The binder covers a largely helical surface of the nucleoid-associated protein ENW23_12820, from Verrucomicrobiota, where nonpolar side chains lie among charged and polar ones. It is a 91-residue minibinder that meets this surface with two helices.

Target sequence: MSSLGKLVKQATRIQRQMEAVQEQLANLTVEASSGGGVVKAVAKCNGTLLSIKIDPQVINPSEPQLLEDLVLAAVNAVLEKASEVSKAEMAKVTGGLPFPGLM

Starting binder sequence: DDITLDELDRLVAGNRRLNRSMIAFFEGRIAFRKALGRRSRGLSEAERRTSEENLASEEEMLAMFQAAARFFLPLFEEVQRQMRAEAAASS

The two are predicted to dock like this:
Amino acid sequence: MSSLGKLVKQATRIQRQMEAVQEQLANLTVEASSGGGVVKAVAKCNGTLLSIKIDPQVINPSEPQLLEDLVLAAVNAVLEKASEVSKAEMAKVTGGLPFPGLM
Amino acid sequence: DDITLDELDRLVAGNRRLNRSMIAFFEGRIAFRKALGRRSRGLSEAERRTSEENLASEEEMLAMFQAAARFFLPLFEEVQRQMRAEAAASS
């Protein structure tokens, strides 16, 4: 029984768990909105944006910055939710600490 | 129970892809929060504290993936080298 072989088995187990979590995150979606629902964004929990829907009533060529602000708010809100889910799922694999076996 | 060379090669490739993807994601979140902090004079005390806590946790996540690359990748590459050497000696 080599110490290198034992270390590799532990590292392989952890890496496989991390890969499984990342595949799970790619299959989870979150959504957020801005302006009381007039802009809605959907993303995967790995950070990939999937869609943006805009209520035509907020599309006004005379006021483009309002739409830009609403889109930015919705996108960042949905990425915030994705970040929260990603952190929670990774904490389950690590026990809430970076590399518990290394600390 | 024993890992094969093919399985180890896939694990190394997956490790590189996972770390690159997650590093990019959390780097983007950190950059966003730093830009928001410089421009957000209207935040309440509670909002400011929440933003600082989220920045800290995102920096911890980034550091975790960077450390994983620094620790696990050389270990797996050394094992790959040893397994290839053993296979060549058996041929």
């Amino acid at each position: 029984m080599s110490s290198l072989g034992k270390l590799v088995k532990q590292a392989t187990r952890i890496q496989r768990q991390m890969e499984a979590v990342q595949e799970q995150l790619a299959n989870l979606t979150v959504e957020a909105s801005s302006g009381g629902g007039v802009v809605k964004a959907v993303a995967k929990c790995n950070g990939t944006l999937l869609s943006i829907k805009i209520d035509p009533q907020v599309i006004n060529p005379s006021e483009p910055q309002l739409l830009e602000d609403l889109v930015l708010a919705a996108v960042n809100a949905v990425l915030e939710k994705a970040s929260e889910v990603s952190k929670a799922e990774m904490a389950k694999v690590t026990g809430g600490l970076p590399f518990p076996g290394l600390m | 129970d024993d890992i094969t060379l093919d399985e180890l090669d896939r694990l190394v490739a997956g490790n590189r892809r996972l770390n690159r993807s997650m590093i990019a994601f959390f780097e983007g979140r950190i950059a966003f929060r730093k830009a928001l902090g410089r421009r957000s004079r209207g935040l309440s005390e509670a909002e400011r504290r929440t933003s600082e806590e989220n920045l800290a946790s995102e920096e911890e996540m980034l550091a975790m993936f960077q450390a994983a690359a620094r620790f696990f990748l050389p270990l797996f590459e050394e094992v790959q080298r040893q397994m290839r050497a053993e296979a060549a000696a058996s041929s």

Every structure here, like every gain, loss or tie, is computed rather than measured. Each variant edits the working design, meaning the best binder so far.

Problem: What does Phe26→Tyr do in the binder's first helix?

Solution: Computed binding goes down. Phe26 only grazes target Ser83, Ser86 and Lys87. An added hydroxyl may be hard to accommodate there, but the variant has no reliable pose to confirm this.

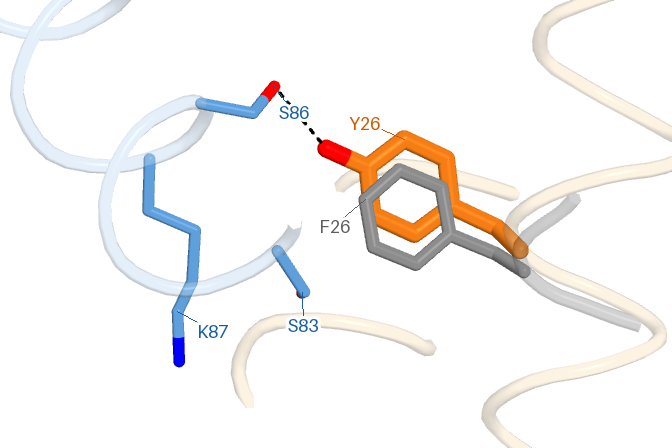
Phe26→Tyr, with the old side chain gray, the new one orange, and target Ser83, Ser86 and Lys87 blue. Dashes in these pictures mark polar contacts in a single prediction; the text counts only contacts that most of the models share.

Problem: How does Arg29→Gln fare, one turn along?

Solution: Predicted binding is about the same. Arginine rests against target Leu79 and forms a salt bridge with Glu80, whereas glutamine touches and hydrogen-bonds to target Ser83. The new contact may offset the lost ones. The edit is not kept.

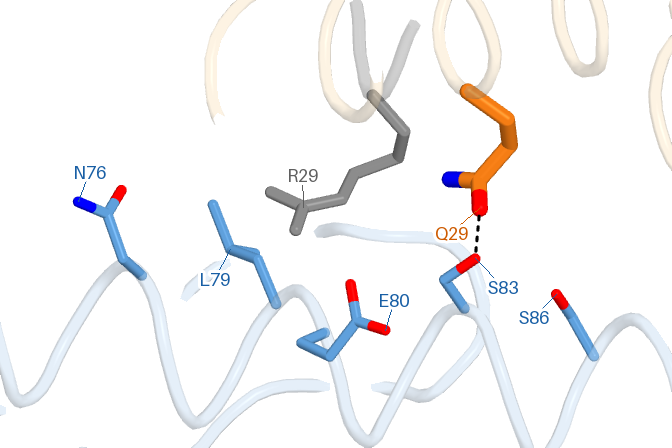
Arg29→Gln beside target Leu79, Glu80 and Ser83.

Problem: What follows from Ser57→Arg, Met64→Arg and Phe65→Tyr in the second helix?

Solution: The variant is predicted to bind far more weakly. Originally, Ser57 hydrogen-bonds to target Lys87, Met64 meets target Phe99, and Phe65 lies against target Met18 and Met90. Charge and a hydroxyl plausibly disturb the nonpolar contacts, though the new pose is uncertain.

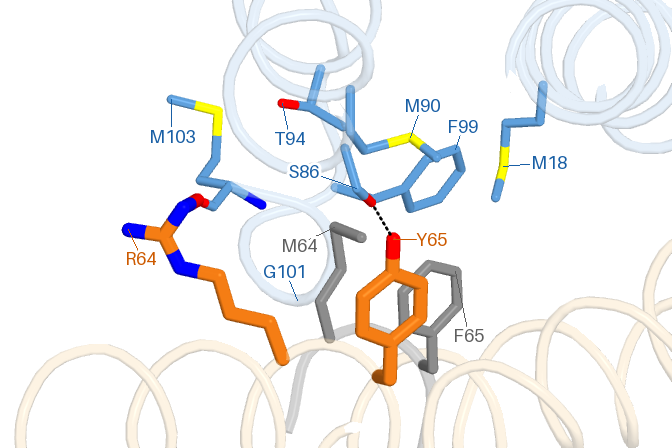
Met64→Arg and Phe65→Tyr near target Met18, Met90 and Phe99.

Problem: What about Phe26→Met, Glu58→Lys and Phe65→Ile, spanning both helices?

Solution: Computed binding falls steeply, with no trustworthy pose. Lysine could relieve repulsion between binder Glu58 and target Glu80, but two aromatic rings disappear too, including the one against target Met18 and Met90. The effects cannot be separated.

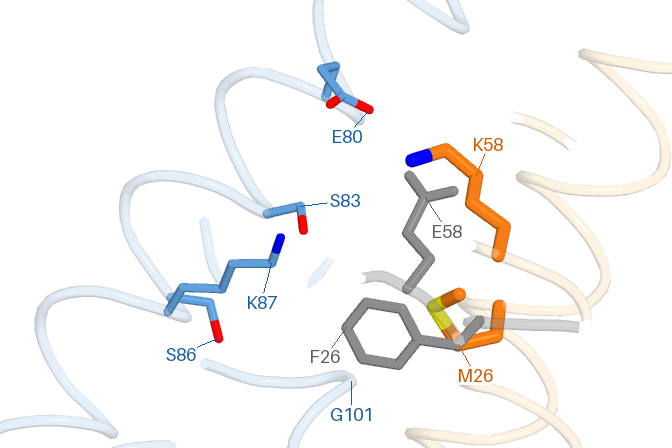
Glu58→Lys and Phe26→Met near target Glu80, Ser83 and Lys87.

Problem: What does Ser57→Trp do alone?

Solution: This variant is predicted to bind more tightly and becomes the working design. Serine's hydrogen bond to target Lys87 gives way to packing against Ser86, Lys87 and Met90. The broad indole probably shields methionine and lysine's hydrocarbon stem from water. Nearby, binder Asn54 gains a hydrogen bond to target Glu84.

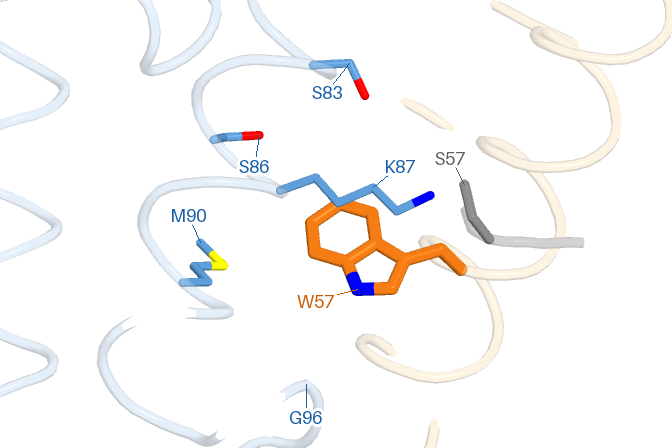
Ser57→Trp with target Ser86, Lys87 and Met90.

Problem: Do Thr50→Tyr and Leu75→Val, far apart on the second helix, change anything?

Solution: Computed binding holds roughly level, and neither is retained. Tyrosine packs against and hydrogen-bonds to target Glu84, which threonine only brushes, while the shorter valine loses leucine's contact with target Leu4. Gain and loss may cancel.

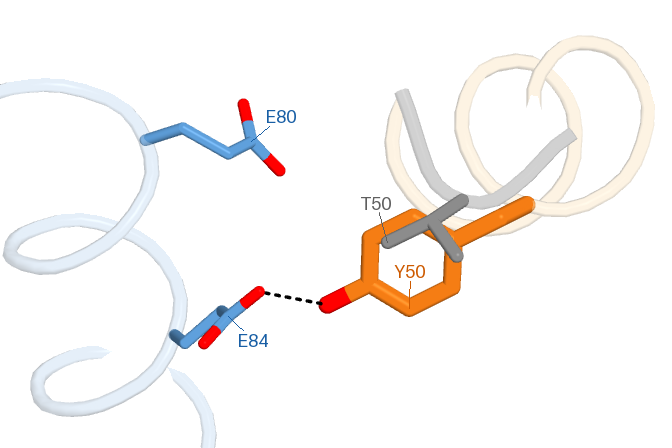
Thr50→Tyr beside target Glu80 and Glu84.

Problem: How do Arg29→Asn, Trp57→Phe and Phe72→Tyr compare with the working design?

Solution: The prediction is a near tie, so the working design stands. Asn29 gives up the salt bridge to target Glu80. Phe57 still covers target Lys87 and Met90, suggesting that another aromatic ring can serve. Tyr72, in the second helix, keeps target Pro100, adds Leu102 and hydrogen-bonds to the Met103 backbone.

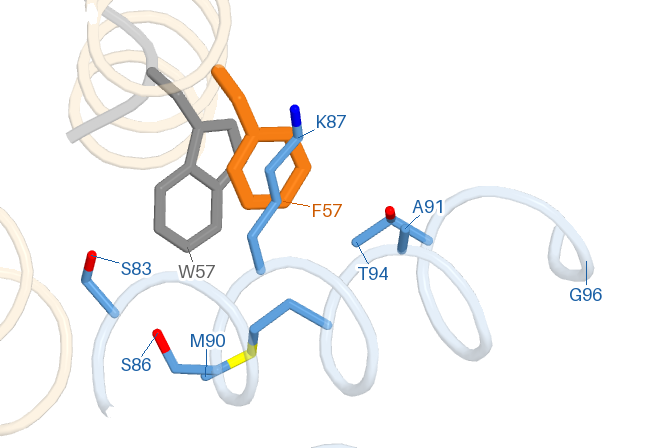
Trp57→Phe with target Lys87, Met90 and Ala91.

Problem: What is the effect of Arg33→Asn in the first helix?

Solution: It is expected to hurt. Arginine forms a salt bridge with target Glu80, while asparagine finds no lasting partner, probably lacking both reach and charge. Binder Arg29 and Phe32 also lose contacts with target Leu79 and Asn76, respectively.

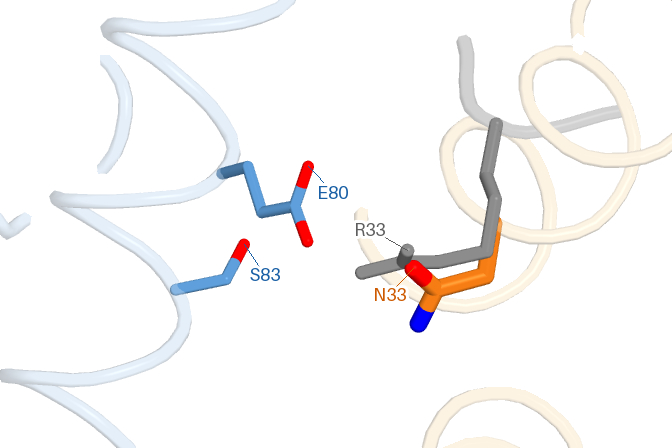
Arg33→Asn near target Glu80 and Ser83.

Problem: What happens with Asp1→Gln at the binder's tip, plus Leu18→Tyr and Phe26→Ile in its first helix?

Solution: Predicted binding is much weaker. Asp1 hardly meets the target, but Leu18 nestles among target Gln15, Met18 and Gln22, and Phe26 now contacts target Met90. Reshaping those packed side chains may spoil the fit, though no dependable pose shows how.

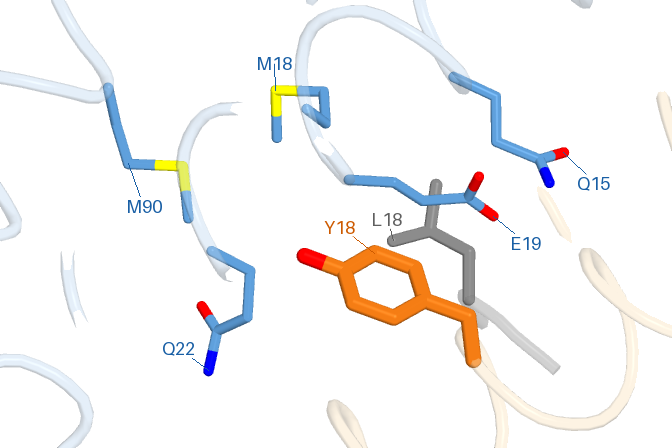
Leu18→Tyr among target Gln15, Met18 and Gln22.

Problem: And Leu8→Met with Leu11→Tyr, early in the first helix?

Solution: Computed binding goes up, and both edits carry forward. Position 8 skims target Val8 either way. Leu11 touches target Val8 and Thr12, whereas tyrosine spans Val8, Ala11, Gln15 and Leu102, with hydrogen bonds to Gln15 and the Leu102 backbone. Its ring and hydroxyl offer a likely explanation, but neither edit is tested alone.

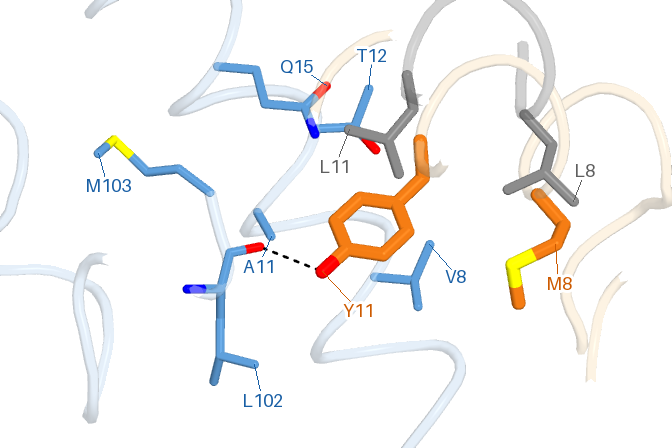
Leu11→Tyr and Leu8→Met with target Val8, Ala11, Gln15 and Leu102.

Problem: How does the binder respond to Ile3→Leu in its opening loop, with Gly14→Leu and Arg29→Ile in the first helix?

Solution: It is predicted to bind far more weakly. Leu3 keeps target Val8 and Lys9 but loses Gly5, and Leu14 reaches target Arg16. Ile29 meets target Leu79 but cannot replace arginine's current hydrogen bond to the Cys45 backbone. The binder shifts, perhaps because of added bulk at position 14, and Tyr11 leaves target Ala11 and Gln15.

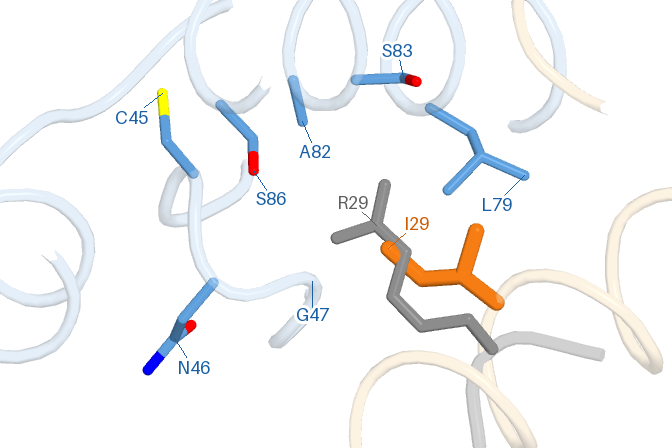
Arg29→Ile near target Cys45, Leu79 and Ser83.

Problem: What does Arg33→Phe do?

Solution: Computed binding goes down. The ring settles against target Ser83, but the Glu80 salt bridge is gone. Since asparagine is also predicted to hurt here, a long, positive side chain appears to matter.

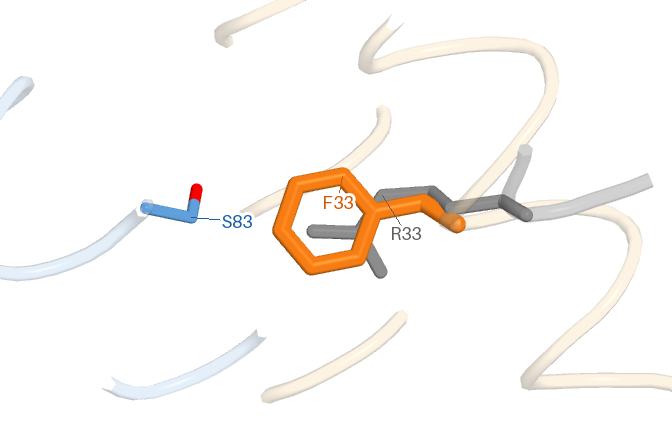
Arg33→Phe beside target Ser83, with the old binder laid onto the new pose.

Problem: What comes of Asn19→Ala, Arg29→Ala and Leu36→Pro, all in the first helix?

Solution: Together they are expected to hurt badly. None of the new residues holds a target contact, whereas Arg29 engages target Cys45 and Ser83, and Leu36 covers target Leu72 and Val75. Proline may also distort the helix, consistent with the binder's altered placement.

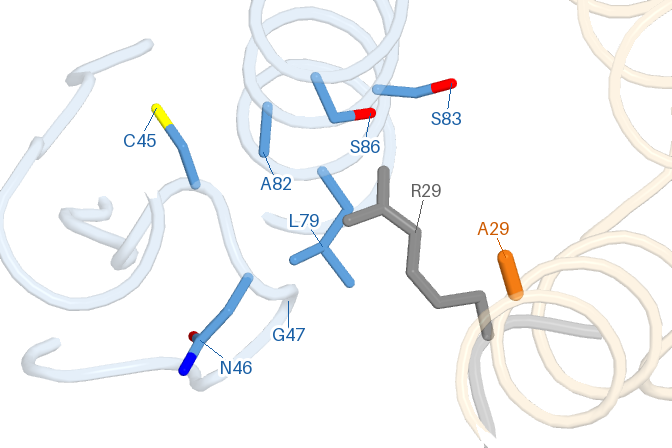
Arg29→Ala near target Cys45 and Ser83.

Problem: Where do Glu58→Gln and Phe72→Tyr, in the second helix, leave the design?

Solution: It is predicted to bind more weakly. Position 58 keeps its hydrogen bond to target Ser83, and ring 72 moves from target Phe99 to Leu102, against which binder Tyr11 stops packing. The tyrosines may compete, which would fit the earlier tie when Tyr72 accompanies Leu11.

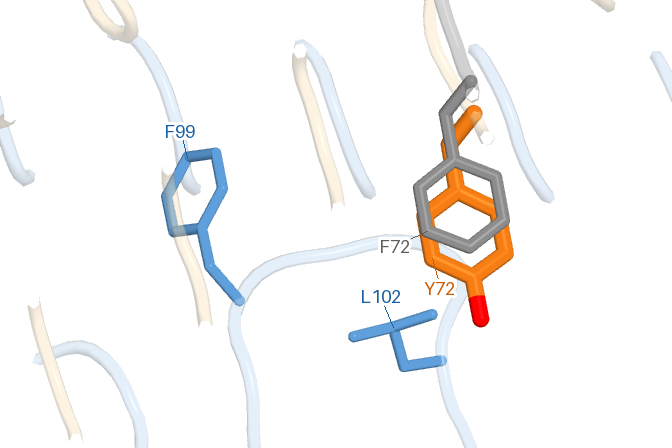
Phe72→Tyr with target Phe99 and Leu102.

Problem: What if Tyr11→Leu comes with Ser40→Leu in the connecting loop and Leu75→Phe in the second helix?

Solution: Computed binding rises, and all three edits are kept. Leu40 reaches target Leu72 and Asn76, and Phe75 reaches target Leu4, where their predecessors have no stable contact. Leu11 retains target Val8 and Ala11 but forfeits tyrosine's hydrogen bonds, while binder Arg29 regains its salt bridge to target Glu80. Extra nonpolar packing at both ends of the interface may outweigh the loss.

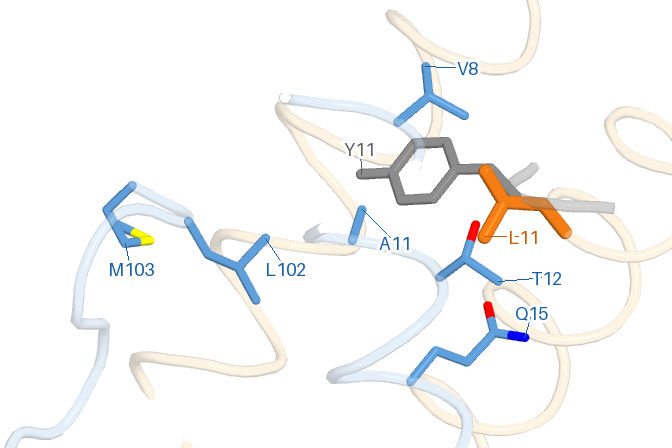
Tyr11→Leu with target Val8, Ala11, Gln15 and Leu102.

Problem: How do Arg33→Asn, Thr50→Ala and Met64→Phe fare across the two helices?

Solution: Predicted binding drops sharply. Asn33 loses arginine's bonds to target Glu80 and Ser83, and binder Arg29 loses its salt bridge too. Ala50 no longer brushes target Glu84, and Phe64 keeps target Phe99 but not Pro98. The lost charge pairing probably contributes, given the earlier result for Arg33→Asn alone.

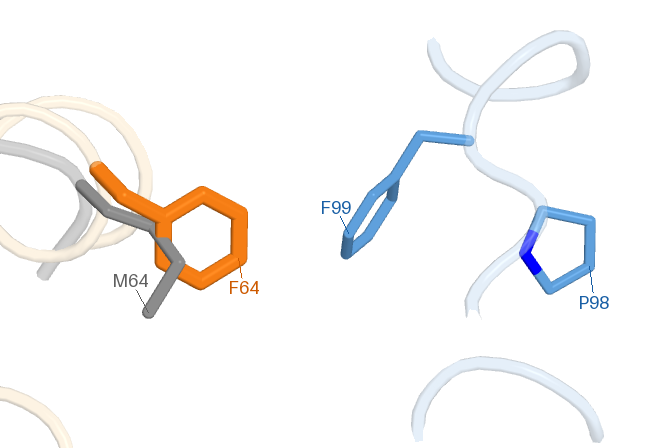
Met64→Phe beside target Pro98 and Phe99.

The best design overall carries Leu8→Met, Ser40→Leu, Ser57→Trp and Leu75→Phe, and is predicted to bind far more tightly than the start, with a confidently modelled interface.

Final binder sequence: DDITLDEMDRLVAGNRRLNRSMIAFFEGRIAFRKALGRRLRGLSEAERRTSEENLAWEEEMLAMFQAAARFFLPFFEEVQRQMRAEAAASS

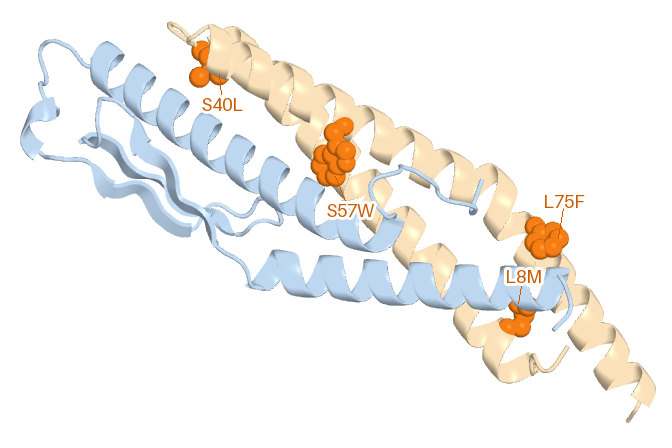
The final complex, with the target pale blue, the binder pale orange, and side chains that differ from the start as orange spheres.

What, then, does this target want? The predictions favor an aromatic residue at binder position 57, against target Lys87 and Met90, and arginine at 33, facing target Glu80. Single edits support both, as well as phenylalanine over tyrosine at 26. Binder position 29 tolerates glutamine in place of arginine.

Combined edits suggest leucine at binder position 40 and phenylalanine at 75, covering target Leu72 and Leu4, with either leucine or tyrosine at 11. They also favor preserving the nonpolar contacts of binder Leu18, Leu36, Met64 and Phe65. The predictions argue against removing the charge at 33 and, less certainly, against bulk at 14, proline at 36, and added polarity at 64 and 65.